# Reshaping a nanobody against a spider Speckle-type POZ protein

A phenylalanine, the only one in the binding site, sits beside two aspartates on a helix of Speckle-type POZ protein B from Araneidae. The nanobody lays its CDR3 loop across this helix and along a neighbouring acidic strand. However plausible they look, all structures and binding effects here are computed, not measured.

Target sequence, possibly a single domain: MYTDDVEDLDWERAKCLYFTADKYEILSLKQTCADFLKDNVDISNCCDILLLADTHQDKDLKKKAQGFIVDQSQEVFVSDVWKSFMVDHVQLAAEVMYLKCVNQ

Starting nanobody: QVQLQESGGGLVQAGGSLRLSCAASGNISSILLMGWYRQAPGKEREFVASISIDGVTIYADSVKGRFTISRDNAKNTVYLQMNSLKPEDTAVYYCAVIVVIRGRGTRLRQYWGQGTQVTVSS

Computed backbone of the complex, before any changes:
Amino acid sequence: MYTDDVEDLDWERAKCLYFTADKYEILSLKQTCADFLKDNVDISNCCDILLLADTHQDKDLKKKAQGFIVDQSQEVFVSDVWKSFMVDHVQLAAEVMYLKCVNQ
Amino acid sequence: QVQLQESGGGLVQAGGSLRLSCAASGNISSILLMGWYRQAPGKEREFVASISIDGVTIYADSVKGRFTISRDNAKNTVYLQMNSLKPEDTAVYYCAVIVVIRGRGTRLRQYWGQGTQVTVSS
């Protein structure tokens, strides 16, 4: 059995590591994971990252996720990910839609 | 660009002790987390213990109280002191580190050692 010596972490594993770092108060690791998540926001993960940032009161990560959604709203707002987000997290979704209205 | 070298495995009687070491070399200034995983025959690799650059330790429930992780930042070496060993601890033990790479975006990369065999006999 061969094991890879090197692997890049995807955003889902970085999210789990962010959660662990916050739980155990490992601030340097949390910030580094946040930097990774900021650089890897996309249409498929933006709502999860917004929710993660809001739950952990990470203002910089939240601002990045909100900005991505506003900038890509034409694609995000028609996606299944966004439709589910509006059902499950209506207040966060409303905040983003407000930001789009005032930043146009 | 990080290389890991494990040592300290071997054969030991149940109730005995072993100390694993893993030395990191290469571009080591960005190692955020060092740790140990293990894989028994026919099983998936499982987490054992980790230690952050800030010294915070995390242990799997199955090893709490018996295993102690520590690190020497000057040598970039992580240790796993394994006490009260049980046959269930028999596995290949892998060192792993998480490295941040900064450039045109932040990336997280995990490096693995080659593994060292630990065998605990009855």
């Amino acid at each position: 059995m061969y094991t890879d010596d090197v692997e890049d972490l995807d955003w889902e594993r970085a999210k789990c590591l962010y959660f662990t770092a916050d739980k155990y108060e490992i601030l340097s690791l949390k910030q580094t994971c946040a930097d990774f998540l900021k650089d890897n926001v996309d249409i498929s993960n933006c709502c999860d990252i917004l929710l993660l940032a809001d739950t952990h009161q990470d203002k910089d990560l939240k601002k990045k996720a909100q900005g991505f959604i506003v900038d890509q709203s034409q694609e995000v707002f028609v996606s299944d990910v966004w439709k589910s987000f509006m059902v499950d997290h209506v207040q966060l979704a409303a905040e983003v839609m407000y930001l789009k209205c005032v930043n146009q | 660009q990080v290389q890991l070298q494990e040592s300290g495995g071997g054969l030991v009687q149940a109730g005995g002790s072993l100390r694993l070491s893993c030395a990191a070399s290469g571009n080591i200034s960005s190692i955020l987390l060092m740790g140990w995983y293990r894989q028994a025959p026919g099983k998936e690799r499982e987490f054992v213990a980790s230690i952050s650059i800030d010294g915070v330790t995390i242990y799997a429930d199955s090893v709490k109280g018996r295993f102690t992780i520590s690190r020497d930042n000057a040598k970039n070496t992580v240790y796993l002191q394994m006490n009260s060993l049980k046959p269930e601890d028999t596995a290949v033990y892998y060192c792993a580190v998480i490295v941040v790479i900064r450039g045109r975006g932040t990336r997280l990369r995990q490096y693995w050692g080659q593994g060292t065999q630990v065998t605990v006999s009855s």

Residues are numbered sequentially along each chain, not by an antibody scheme, which makes the phenylalanine target F36. Each mutant carries one change to the nanobody and is compared with the incumbent, the best design so far.

## 1. G105H

G105H adds an imidazole ring to CDR3, where glycine only grazes target D39. Predicted binding is much weaker, and the starting design stays. No reliable bound arrangement emerges, so contacts cannot explain the loss, though the ring may fit this part of the loop poorly.

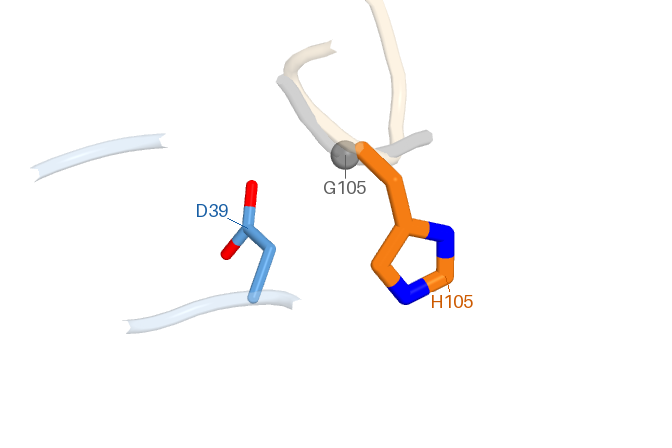
G105H beside target D39, with the old side chain gray, the new one orange and target residues blue. Here and below, any dashes link polar atoms that lie close in one sampled model; some don't hold up in repeat predictions, and the text doesn't count them.

## 2. T106I

T106 in CDR3 rests against target D35 and F36 and hydrogen-bonds to D39 through both backbone and side chain. T106I is predicted to be tolerated, without displacing the incumbent. Isoleucine keeps the packing and the backbone bond, suggesting that the hydroxyl is dispensable.

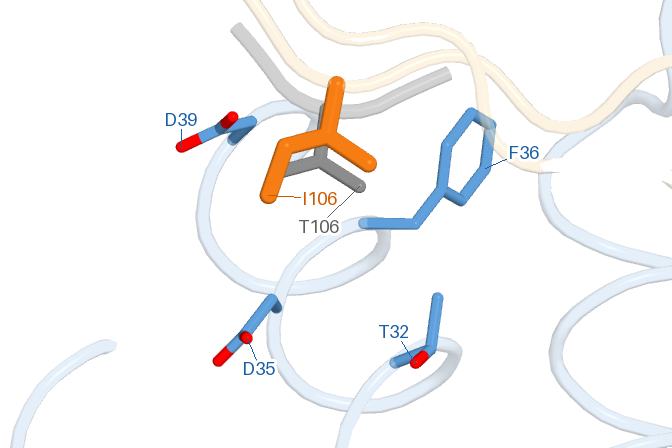
T106I with target T32, D35, F36 and D39.

## 3. T106Q

T106Q replaces the same threonine, against target D35, F36 and D39, with a longer polar residue. This mutant is predicted to bind far worse and cannot be placed with confidence. Threonine and isoleucine both branch at the beta carbon and glutamine does not, so shape may matter more here than polarity.

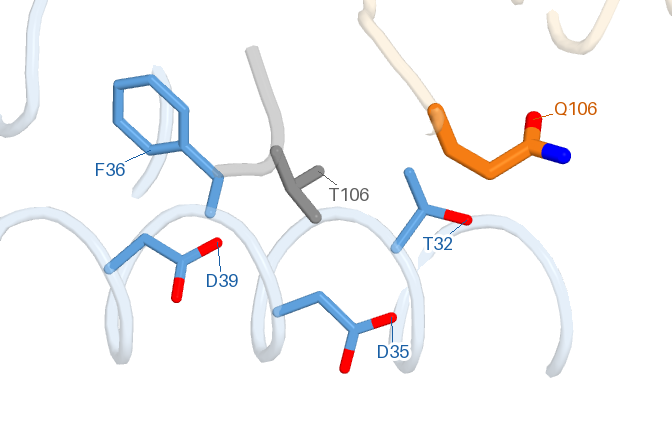
T106Q with target T32, D35, F36 and D39.

## 4. I53L

In CDR2, I53L moves the branch point of a side chain that just brushes target S28. Predicted affinity falls, and isoleucine stays. The mutant's position on the target is uncertain, and so faint an original contact does not explain why.

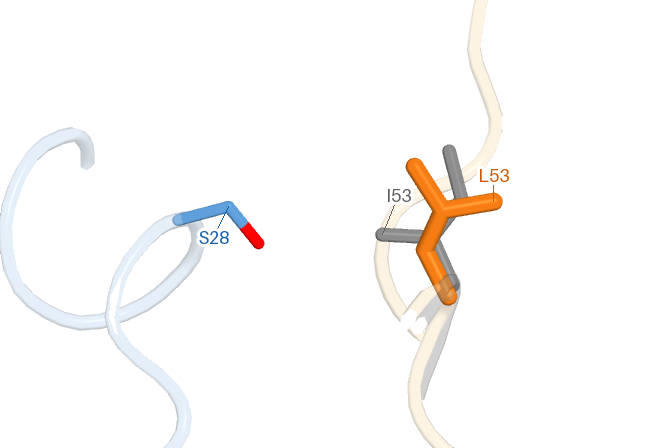
I53L near target S28.

## 5. V99T

V99T swaps a methyl for a hydroxyl at a CDR3 position with no lasting target contact. Predicted binding is stronger, and this mutant becomes the incumbent. Threonine makes no steady contact either, so the benefit may be indirect, perhaps through the loop's conformation.

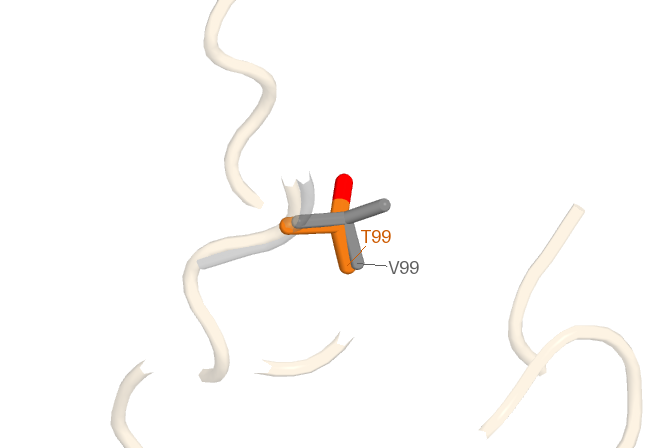
V99T, with no target residue close enough to draw.

## 6. Q110R

Q110 in CDR3 pairs its backbone with that of target E7 and hydrogen-bonds to target R13. Q110R brings a large predicted loss and is dropped. No dependable complex is modelled, but placing one arginine beside another plausibly turns a hydrogen bond into charge repulsion.

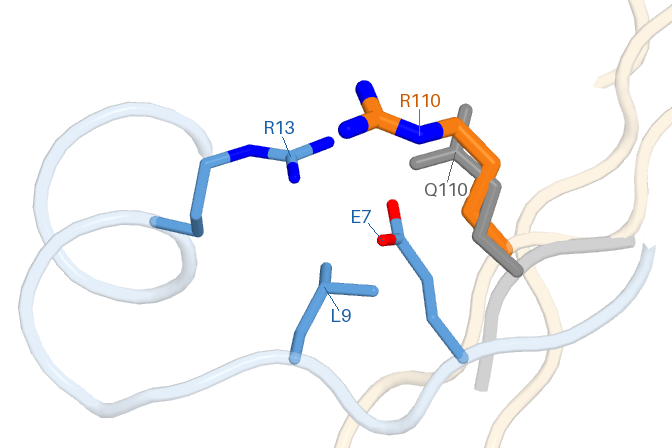
Q110R with target E7, L9 and R13.

## 7. V56M

V56M lengthens a CDR2 side chain that leans on target I26. The change is predicted to be highly damaging, leaving no trustworthy pose. A compact valine may suit this hydrophobic contact better than a long, flexible methionine.

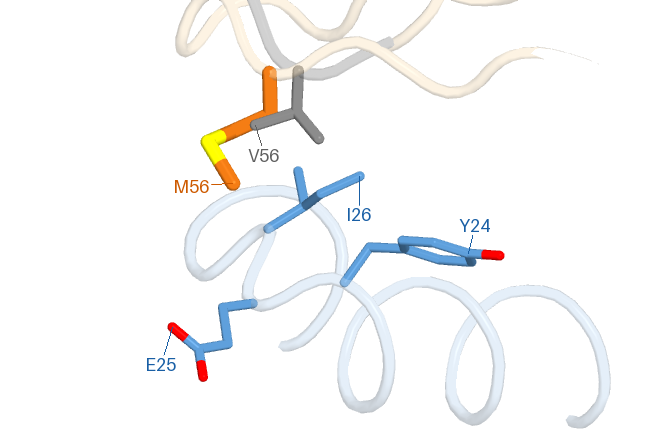
V56M with target Y24, E25 and I26.

## 8. L108K

L108 in CDR3 nestles among target L9, A14, C33 and F36 and shares a backbone hydrogen bond with L9. With L108K, predicted affinity falls sharply. The mutant has no well-defined placement, probably because burying a charged amine among these nonpolar side chains is costly.

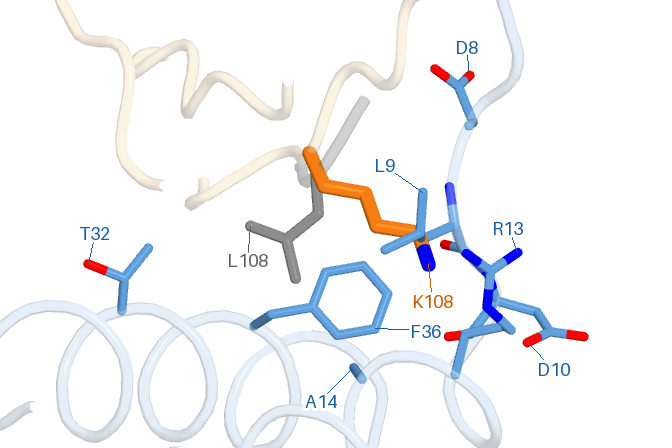
L108K with target residues including L9, R13, A14 and F36.

## 9. I58Y

I58Y puts an aromatic ring in CDR2, where isoleucine lies against target Y24. The mutant is predicted to bind worse and is set aside. It adopts a different pose, in which tyrosine hydrogen-bonds to target W82 and contacts W82, K83 and M86. These contacts belong to another surface, so they should not be read as additions to the original interface.

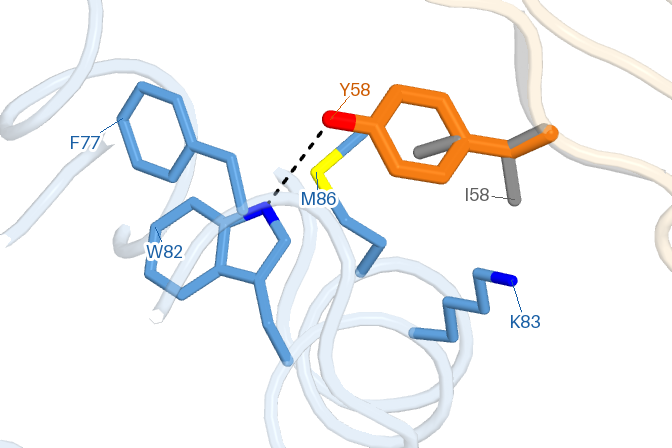
I58Y with target F77, W82, K83 and M86.

## 10. L33Y

L33 in CDR1 scarcely reaches target L17. Enlarging it through L33Y makes predicted binding far weaker, with no convincing complex. The slight contact does not account for this, although tyrosine could crowd the nanobody's own loops.

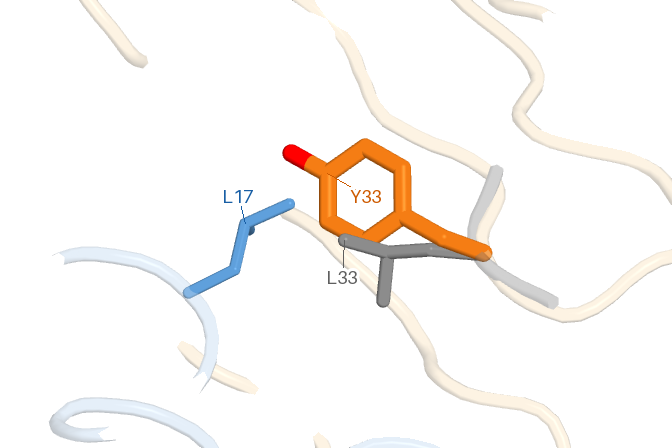
L33Y near target L17.

## 11. S52W

S52W replaces a small CDR2 residue touching target I26 with the largest side chain. Predicted binding is about the same, and the incumbent stays. The pose differs, however, with tryptophan against target M86, V90, A93, A94 and M97. That nonpolar patch plausibly suits an indole ring, but this does not show that tryptophan fits the original site.

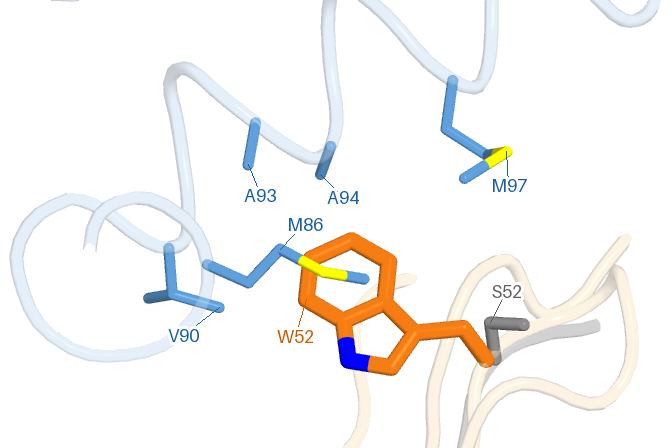
S52W with target M86, V90, A93, A94 and M97.

## 12. R109Y

R109 in CDR3 lies against target V6 and forms a salt bridge with D8. R109Y is predicted to be severely damaging, and the binding mode becomes unclear. Tyrosine cannot supply the positive charge that likely helps hold the loop to this acidic strand.

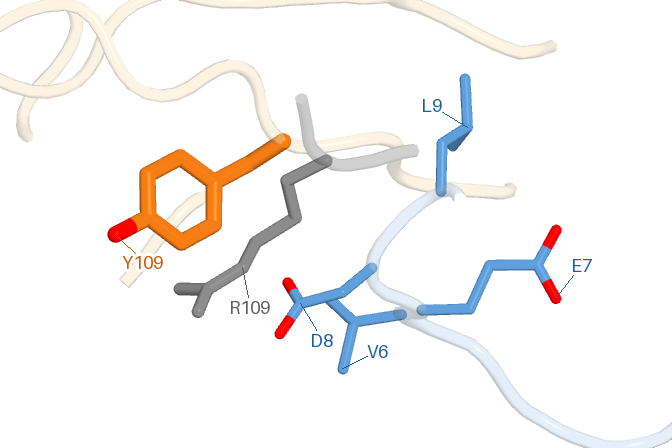
R109Y with target V6, E7, D8 and L9.

## 13. Q110K

Q110K puts lysine in place of the glutamine that bonds to target E7 and R13. Predicted affinity drops steeply, and no credible pose remains. Both positive replacements fare alike, which strengthens the inference that target R13 disfavors a like-charged neighbour.

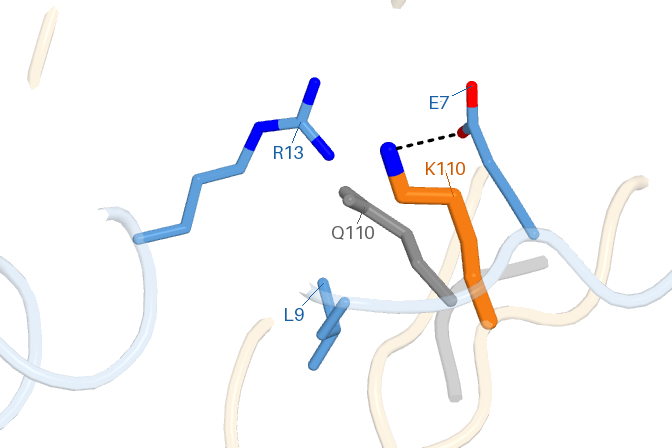
Q110K with target E7, L9 and R13.

## 14. G105R

G105R gives a long, positive side chain to the glycine that skims target D39. The change is predicted to be advantageous and joins V99T in the incumbent. Arginine now packs against D39, and its charge may complement this acidic stretch of helix, although no salt bridge is modelled. Glycine is evidently not essential; histidine may have lacked the reach, flexibility or charge.

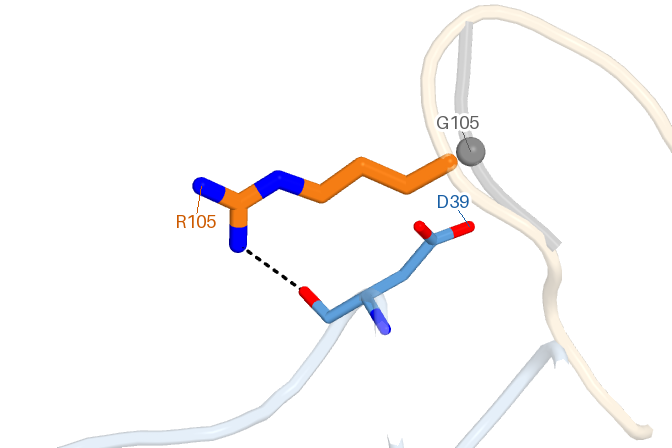
G105R beside target D39.

## 15. L32F

L32 in CDR1 sits against target L29 and T32. L32F keeps the position hydrophobic while adding a ring. The result is a large predicted loss, so leucine stays. Phenylalanine retains the T32 contact but loses L29, suggesting that a flat ring follows this helical surface less well than a branched chain.

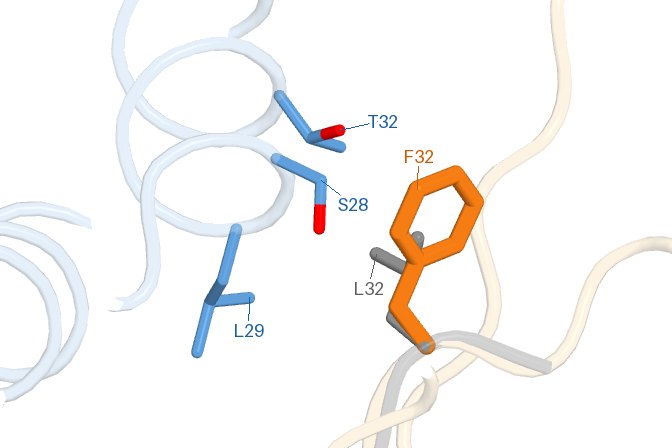
L32F with target S28, L29 and T32.

## 16. Y111I

Y111I removes the ring from a CDR3 residue resting on target V6. Predicted affinity is essentially unchanged, and the change is not kept. Isoleucine still covers V6, so an aliphatic contact seems sufficient. Elsewhere, binder I98 gains packing with target L9 and binder R109 with target D8, while binder D54 loses its hydrogen bond to target S28; these shifts may offset each other.

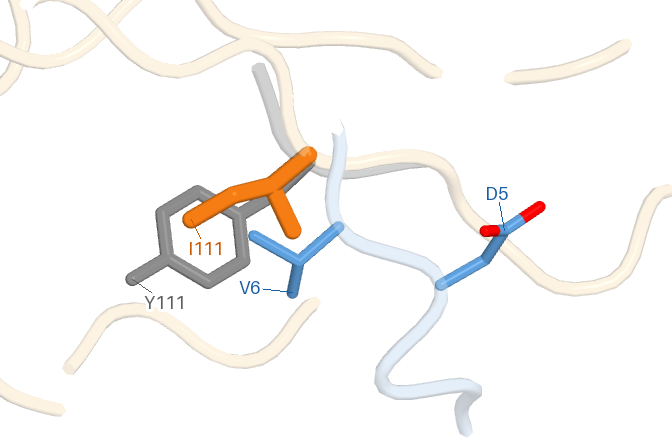
Y111I with target D5 and V6.

## 17. R107K

R107K preserves the charge of a CDR3 residue in glancing contact with target D8 and F36. It is predicted to be tolerated, with no gain, and the incumbent stands. Lysine brushes only F36, consistent with a peripheral role for this side chain.

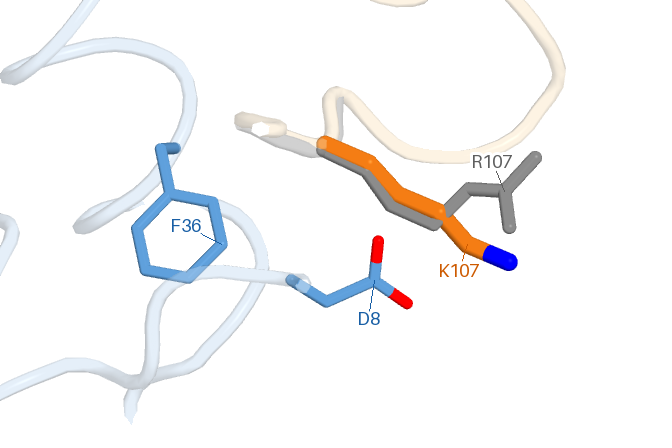
R107K with target D8 and F36.

## The resulting design

The best design overall carries V99T and G105R: QVQLQESGGGLVQAGGSLRLSCAASGNISSILLMGWYRQAPGKEREFVASISIDGVTIYADSVKGRFTISRDNAKNTVYLQMNSLKPEDTAVYYCAVITVIRGRRTRLRQYWGQGTQVTVSS

It is predicted to bind far better than the starting nanobody, though confidence in the modelled interface is moderate. The starting contacts persist, joined by binder R105 against target D39 and by hydrogen bonds from binder R102 to target T32 and from framework Q114 to target D4.

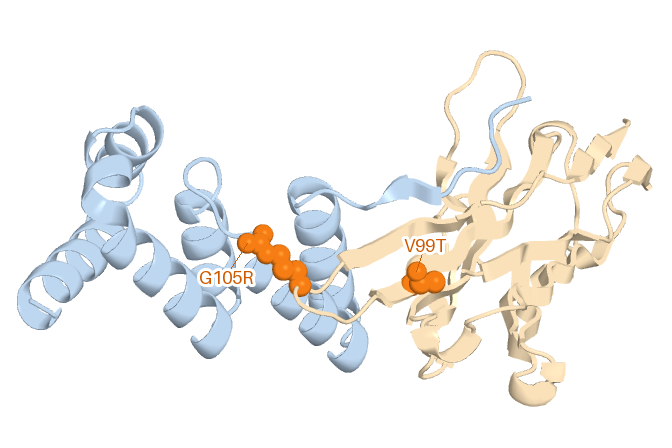
The final complex, with the target pale blue, the binder pale orange and the side chains from V99T and G105R as orange spheres.

## What this target wants from a binder

The predictions favor backbone pairing of binder L108, Q110 and W112 with target L9, E7 and D5. Along that stretch, they favor leucine at 108 for the nonpolar patch around target F36, arginine at 109 for target D8, and neutral glutamine at 110 beside target R13. Binder position 111 accepts tyrosine or isoleucine.

Against the acidic helix, the preferred binder has arginine at 105 and a beta-branched residue at 106, with the unvaried R102 bridging to target D35. Threonine is favored at binder position 99 for reasons the contacts do not reveal. In CDR1 and CDR2, aliphatic L32, V56 and I58 suit target L29, I26 and Y24, respectively.

The predictions argue against a positive charge at binder positions 108 or 110, tyrosine at 109, histidine at 105, long flexible chains at 56 or 106, and aromatic rings at 32, 33 or 58. Even a conservative change at a marginal contact, such as I53L, can weaken predicted binding.